Improving a minibinder against a DUF3006 domain-containing protein

The target is a DUF3006 domain-containing protein from Clostridia.

Target sequence: MPIVIDRFDGNYAVCETGSGCEPVYVPRIRLPAFASEGDVLVLSEDGVYAIDAACTATLRKEAQRRLAALLHTEKE

Starting binder sequence: QSLRKRLVKEVAEEEIEIVREFLKEREESGSKGSPRAMYDRIKAELFKKYKNSPEKRKLTDQMLAVLKGKGFISSKEFLKLLEEVKSQ

Modelled complex:
């Protein structure tokens, strides 16, 4: 399940996982300085998060595709 | 098909309005509103508004499905994608 940054709150990124009800709080010091809302995180073996840019782009592209498809026929 | 596009844009516009208000409230109050809270708000408000329109209710659910109910994209990214649909 992807971990996605939804927003920042002080010294933490507030992340959503899609598998549970509670957000995950990730300290900003465990993130790359360039981390932004919408980025998908991957946890390395040393406990530091990195940005999964490929997964981030894939999730956004898929969401974009699904929404755009609604403009065309569903039953016609 | 122009009717289909008009309905999609209408529903997208309604969702955009709710998302913008949600994000504004989150920023102003310092609240910790989540994509799940946003999802629930959109569904509740639009299902009530569209109680006599199964087609608009279906479109509402189809747009919310990109969130998968639990926020696989950020609230701001969802807004951007809705705006892109409206501008088609």
């Amino acid at each position: 399940m992807p971990i996605v940054i939804d927003r920042f709150d002080g010294n933490y990124a507030v992340c959503e996982t899609g598998s549970g009800c509670e957000p995950v709080y990730v300290p900003r010091i465990r993130l790359p300085a360039f981390a932004s809302e919408g980025d998908v995180l991957v946890l390395s073996e040393d406990g530091v998060y990195a940005i999964d840019a490929a997964c981030t782009a894939t999730l956004r592209k898929e969401a974009q595709r699904r929404l755009a498809a609604l403009l065309h026929t569903e039953k016609e | 098909q122009s009717l289909r596009k008009r309905l999609v844009k209408e529903v997208a516009e309604e969702e955009i309005e709710i998302v913008r208000e949600f994000l504004k409230e989150r920023e102003e109050s310092g609240s910790k509103g989540s994509p799940r809270a946003m999802y629930d708000r959109i569904k509740a408000e639009l299902f009530k508004k569209y109680k006599n329109s199964p087609e608009k209710r279906k479109l509402t659910d189809q747009m919310l499905a990109v969130l998968k109910g639990k926020g696989f994209i950020s609230s701001k990214e969802f807004l951007k994608l809705l705006e892109e649909v409206k501008s088609q």

All structures and effects on binding described here are computed predictions, and none has been measured by experiment.

The first variant applies L82V+E84Q to the starting binder, our initial working design. In the binder's fourth helix, L82 grazes target L67 and E84 hydrogen bonds to target Q64. If we introduce both mutations, we see much looser predicted binding. V82 has no lasting target contact and Q84 only brushes Q64, although the binder's own L67 now meets target L67. The smaller valine may support the helix less well, but the two effects cannot be separated.

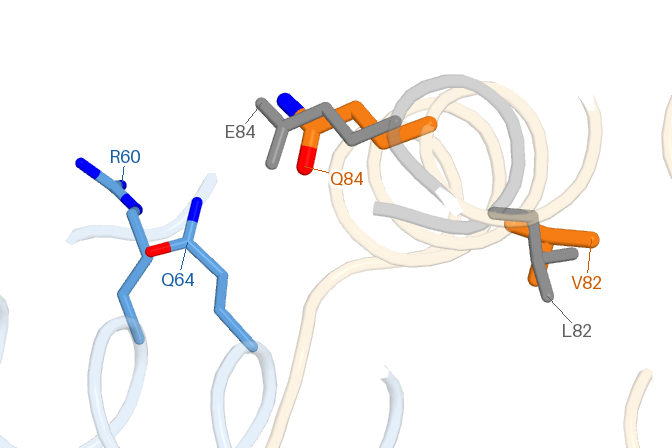
L82V+E84Q near target R60 and Q64, with old side chains in gray, new ones in orange and target residues in blue. In every panel, a dashed line is a polar contact in that particular model; the text counts only contacts that most of the models share.

In R36I+A65L, the original R36 of helix 2 hydrogen bonds to the backbone of target G20, and A65 of helix 3 lightly touches target R66. The pair is predicted to weaken binding. I36 loses hold of the target, L65 adds nothing, and binder K5 leaves target L71. An isoleucine side chain cannot donate a hydrogen bond, which may explain part of the loss.

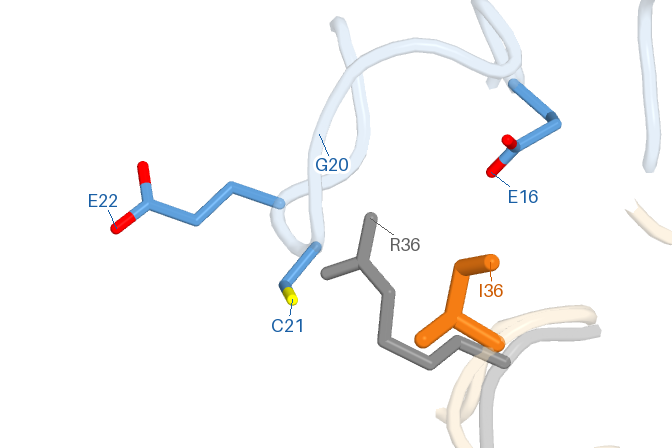
R36I beside target E16, G20, C21 and E22.

R4E changes a helix 1 arginine that hydrogen bonds to the backbone of target L70 and H72 and lies against target E74 in a salt bridge. Predicted binding with R4E worsens. E4 contacts only target T73, and new contacts from binder S31 to target R7 and D9 do not compensate. Glutamate cannot donate to backbone carbonyls and is probably repelled by E74.

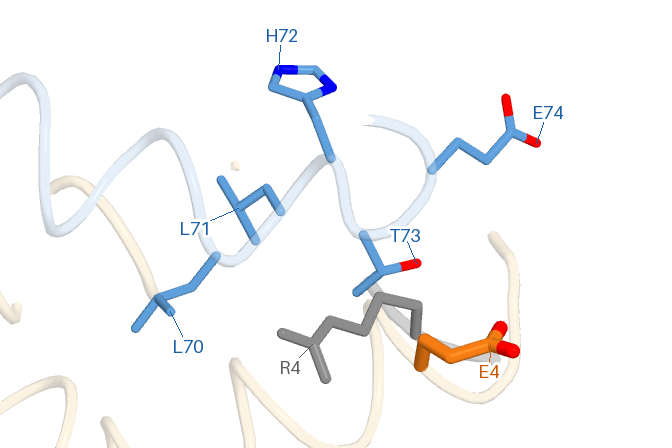
R4E beside target residues L70 through E74.

R4F+K5F+Q62K replaces the same arginine, along with K5, which rests on target L71, and Q62 of helix 3, which touches target L70 and hydrogen bonds to target E74. Computed against the working design, the outcome is about flat. F4 lies against E74, F5 against L71 and K62 against L70. Binder S31 gains hydrogen bonds to target R7 and D9, while some packing elsewhere is lost. Broad aromatic faces may offset the missing polar bonds.

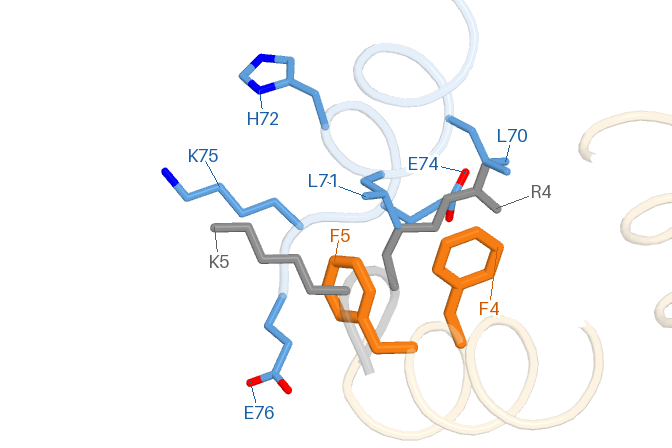
R4F and K5F with target L70, L71, H72 and E74.

S75A+K76V alters the start of helix 4, where S75 hydrogen bonds to target D6 and K76 forms a salt bridge with target E37. If we introduce the pair, we see steady predicted binding. Both new residues only skim their partners, but binder R26 pairs with E37, binder F72 meets D6 and binder S31 meets target D9. Other residues appear able to take over at this acidic patch.

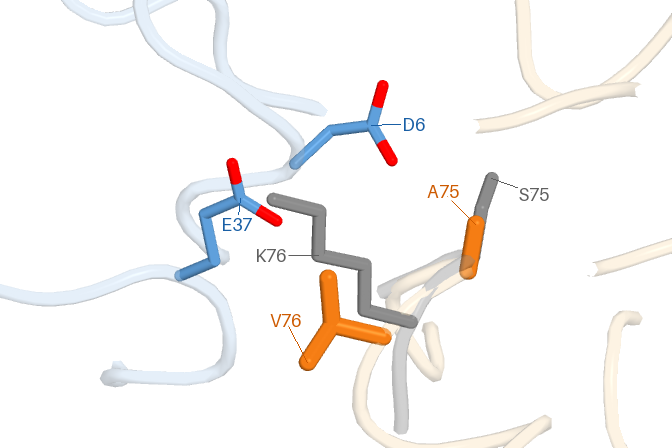
S75A+K76V with target D6 and E37.

Next comes K32H+P35H+K80R. Loop residue K32 forms a salt bridge with target D9 and a backbone hydrogen bond to target R7, P35 of helix 2 rests on target D6 and E16, and K80 of helix 4 lies against the similarly charged target R60. These mutations leave modelled binding essentially unchanged. H32 hydrogen bonds to D9, H35 bonds to D6 and E16, and R80 has no stable contact. The new hydrogen bonds may balance the lost salt bridge.

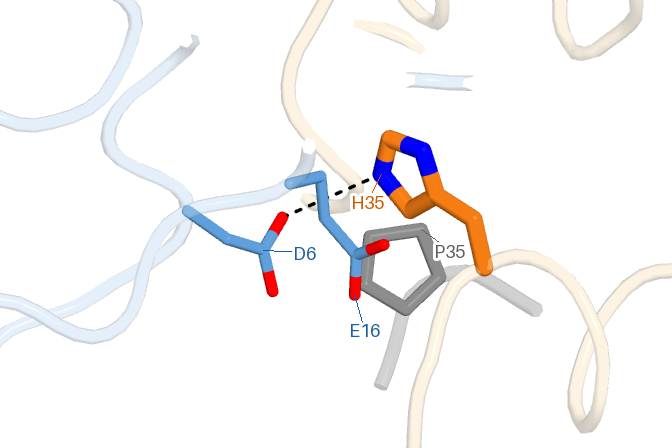
P35H with target D6 and E16.

R4I+E84D removes the arginine that holds target L70, H72 and E74 and shortens the glutamate that reaches target Q64. Predicted binding with this pair worsens sharply. The binder can no longer be placed reliably, so there are no new contacts to interpret. Disturbing polar bonds on two helices at once is a possible cause.

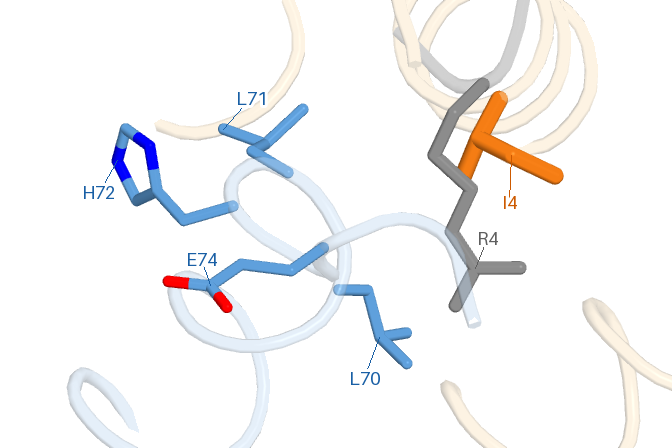
R4I with target L70, L71, H72 and E74.

In K5S+S74Q, the original K5 rests on target L71, and loop residue S74 sits lightly against target V4, I5, D6, E37 and G38. Computed against the working design, the outcome is strongly negative. No trustworthy arrangement of the complex emerges. With so many neighbors, binder position 74 may lack room for glutamine, though shortening K5 could also contribute.

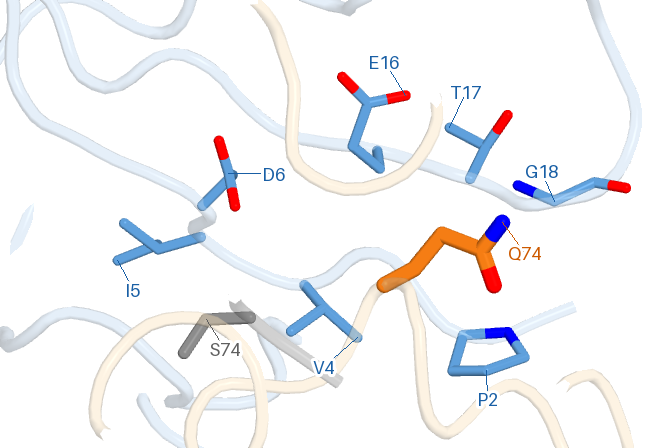
S74Q, laid onto the working design's pose, near target V4, I5, D6 and E16.

G71Y puts a large ring on a loop glycine that has no lasting target contact. If we introduce it, predicted binding stays about level. Y71 lies against target P2 and L59, while binder L81 loses target L67. One hydrophobic contact seems to be traded for another, and the mutation is not kept.

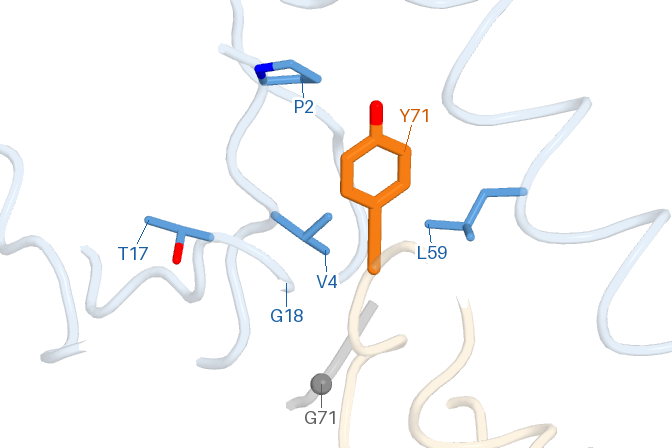
G71Y near target P2, V4 and L59, with the old binder laid onto the new pose.

R4K keeps the positive charge of the arginine that bonds to target L70, H72 and E74. It is predicted to weaken binding. K4 only grazes target L70 and T73, so charge alone appears insufficient. Arginine's flat guanidinium group offers both a packing surface and hydrogen bonds in several directions. Phenylalanine retains a flat surface, whereas lysine reproduces neither feature well.

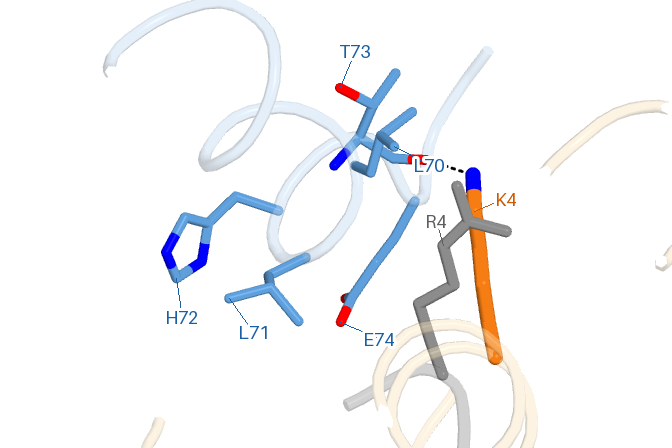
R4K beside target residues L70 through E74.

K70L changes a binder loop lysine that has no consistent partner on the target. Modelled binding with K70L worsens. The leucine settles against target E62, A63 and R66 and binder R4 gains target T73, but binder V66 loses A63. Covering charged residues with a nonpolar group, while displacing an existing contact, may cost more than it returns.

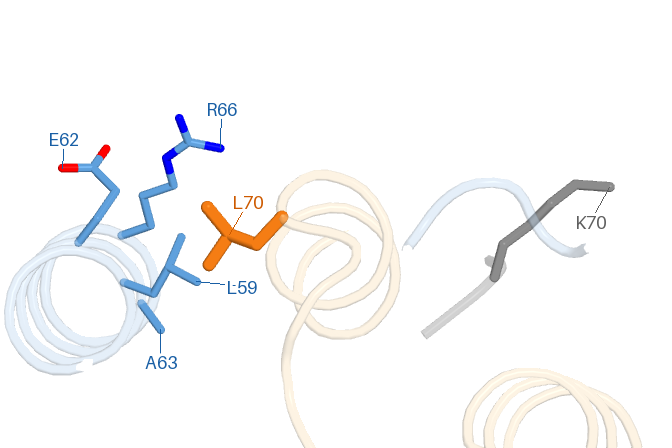
K70L near target L59, E62, A63 and R66, with the old binder laid onto the new pose.

A65G+E84I changes the alanine that brushes target R66 and the glutamate bonded to target Q64. Computed against the working design, the outcome is negative. The G65 backbone hydrogen bonds to R66, I84 has no stable target contact, and binder R4 stops packing against target E74. Either the loss of a polar residue at 84 or glycine's flexibility within a helix could be responsible.

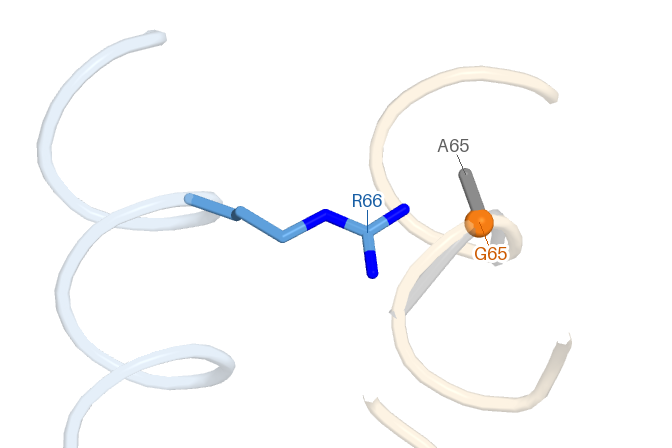
A65G beside target R66.

Q62L+V66T lies in helix 3, where Q62 contacts target L70 and E74 and V66 nestles among target A63, R66 and L67. If we introduce these mutations, we see looser predicted binding. L62 keeps L70 but cannot bond to E74, T66 loses A63, and binder K5 leaves target L71. Threonine resembles valine in shape, but its hydroxyl probably suits this largely nonpolar site poorly.

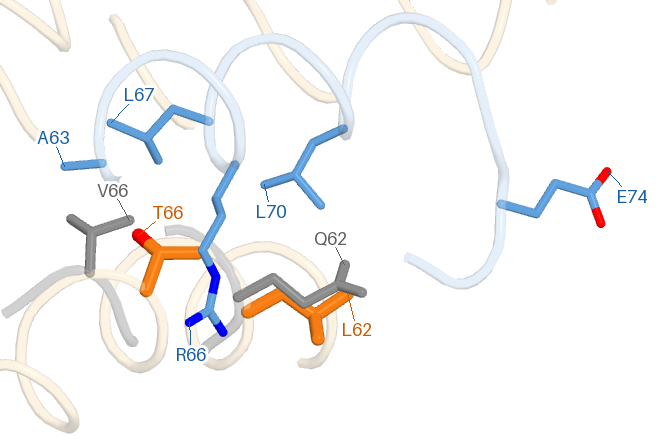
Q62L+V66T with target A63, R66, L67, L70 and E74.

L82E places a charge on the helix 4 position that just reaches target L67. It greatly weakens predicted binding, and no dependable model of the complex results. So light a contact cannot explain so large an effect. L82 may instead help hold the binder's helices together, which would also fit the poor result of the variant containing L82V.

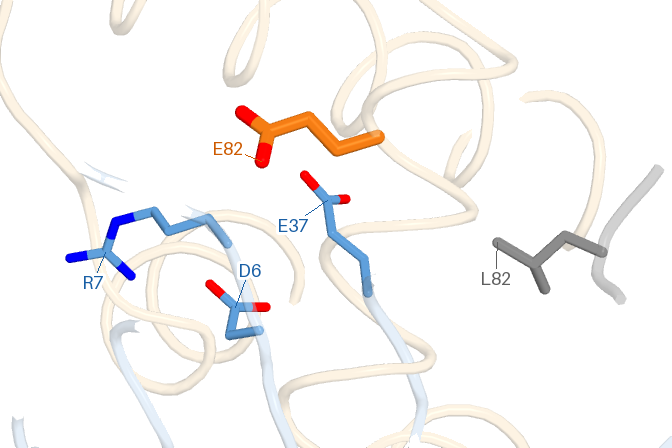
L82E, laid onto the working design's pose, with target D6, R7 and E37.

R4H+S74Y+V85A changes the arginine paired with target E74, the serine beside target V4 through D6, and a helix 4 valine resting on target L67 and L71. Predicted binding with this set worsens greatly. The binder's position is too uncertain to read contacts from. Crowding at binder position 74 would agree with the S74Q variant, but any of the three mutations could do harm.

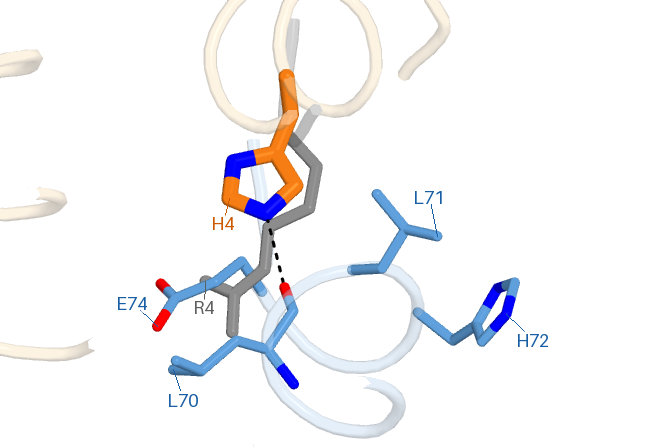
R4H with target L70, L71, H72 and E74.

Q62K now appears alone, replacing the glutamine that touches target L70 and hydrogen bonds to target E74. Computed against the working design, the outcome is about flat. K62 keeps the L70 contact without the hydrogen bond, and binder K5 leaves target L71. Both losses also occur in Q62L+V66T, which makes V66T the likelier cause of that decline, without proving it.

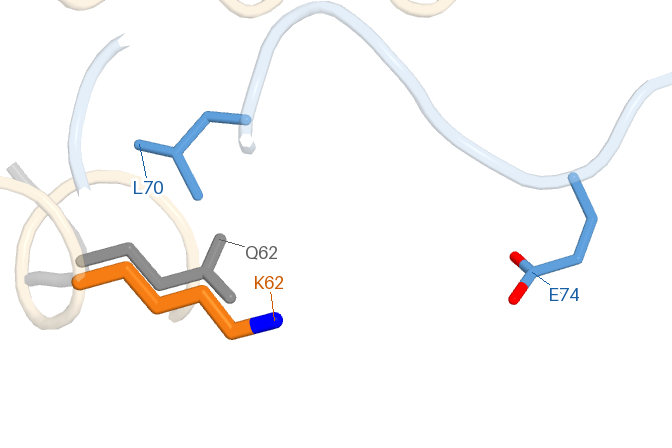
Q62K with target L70 and E74.

P35S replaces the helix 2 proline lying against target D6 and E16. If we introduce it, we see tighter predicted binding. S35 hydrogen bonds to D6 through both backbone and side chain, plausibly because serine supplies the amide hydrogen and hydroxyl that proline lacks. Binder R36 gains a salt bridge to E16, binder R26 exchanges D6 for target E37 and eases its charge conflict with target R7, and binder G33 loses its bond to R7. Histidine also bonds to D6 in the earlier triple variant without a net gain, so small size may matter. P35S enters the working design.

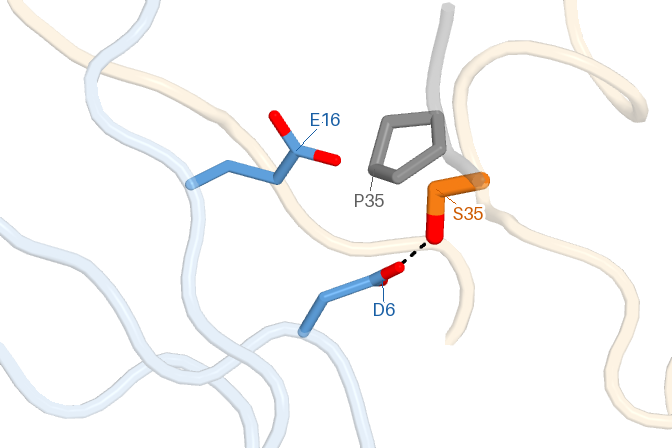
P35S with target D6 and E16.

S31G+F47Y changes a loop residue and a helix 2 residue, neither in regular contact with the target. The pair is predicted to strengthen binding. The G31 backbone hydrogen bonds to target R7, binder R26 engages target D6 again, and binder I73 settles on target A63. Glycine may let the loop adopt a better fit. Y47 still has no lasting target contact, but an effect within the binder cannot be excluded. Both mutations are carried forward.

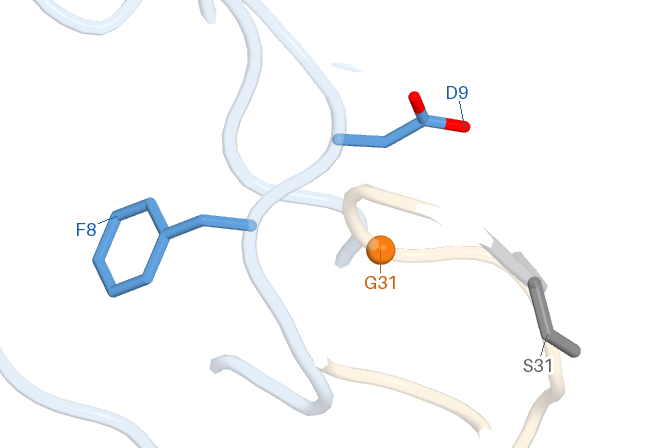
S31G near target F8 and D9, with the old binder laid onto the new pose.

K5Y+A65G+L81A acts on a working design in which K5 grazes target L71, the A65 backbone bonds to target R66, and L81 of helix 4 rests on target A63 and Q64. Predicted binding with this set improves. Y5 lies across target L71 and H72, while G65 and A81 keep their predecessors' contacts. Binder I73 gains target L59 and binder S74 bonds to target E37, although binder E84 releases target R60 and Q64 and binder R26 loses its bond to the backbone of target D6. The ring may cover more surface and the smaller residues may allow a closer fit, but no single mutation can be credited. All three are kept.

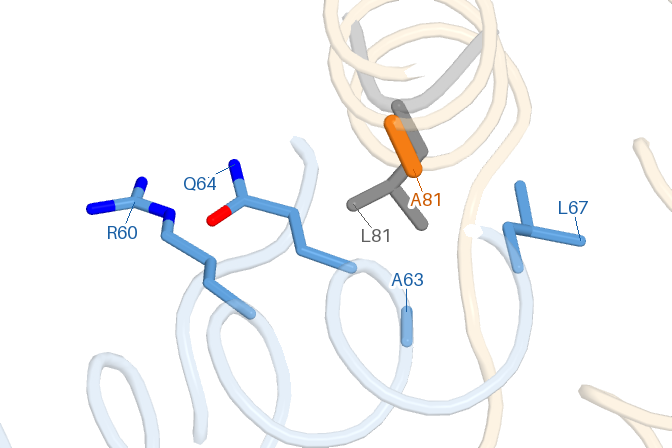
L81A with target R60, A63, Q64 and L67.

The best design is therefore K5Y+S31G+P35S+F47Y+A65G+L81A. It has a confidently modelled interface and is predicted to bind far better than the starting binder.

Final binder sequence: QSLRYRLVKEVAEEEIEIVREFLKEREESGGKGSSRAMYDRIKAELYKKYKNSPEKRKLTDQMLGVLKGKGFISSKEFLKALEEVKSQ

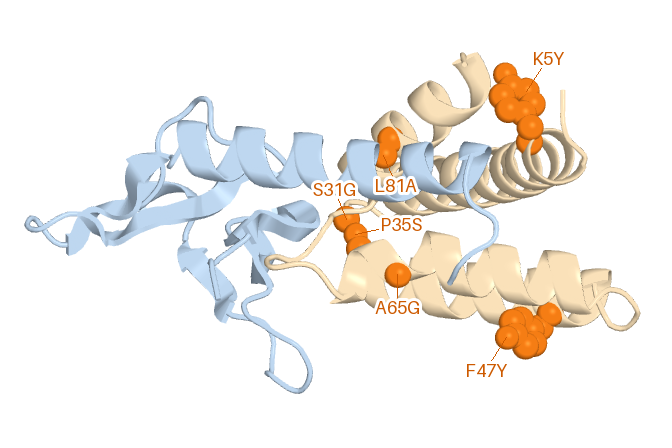
The final complex, with the target in pale blue, the binder in pale orange and side chains that differ from the start as orange spheres.

The predictions favor a binder that covers two kinds of surface. Along the target helix, L59, A63, L67, L70 and L71 take nonpolar partners, supplied by binder V8, M63, V66, I73 and V85. At the end of that helix, arginine at binder position 4 bonds to the target backbone and does better than lysine or glutamate, while phenylalanine is tolerated in one combination. Tyrosine at binder position 5 and small residues at 65 and 81 are favored as a group.

The target's acidic D6, D9, E16 and E37 favor hydrogen bond donors and positive charges. Serine at binder position 35 is the one improvement shown in isolation. It is accompanied by salt bridges from binder R26, K32 and R36, and by a glycine at 31 whose backbone reaches target R7.

The predictions argue against a charge at binder position 82 and against leucine at 70. Less certainly, because these changes come only in combinations, they also disfavor bulky residues at 74, a polar residue at 66, and replacing binder R36 or E84. Binder positions 62, 71, 75 and 76 accept some substitutions with little predicted effect, so gaining or losing a contact does not by itself decide whether a design improves.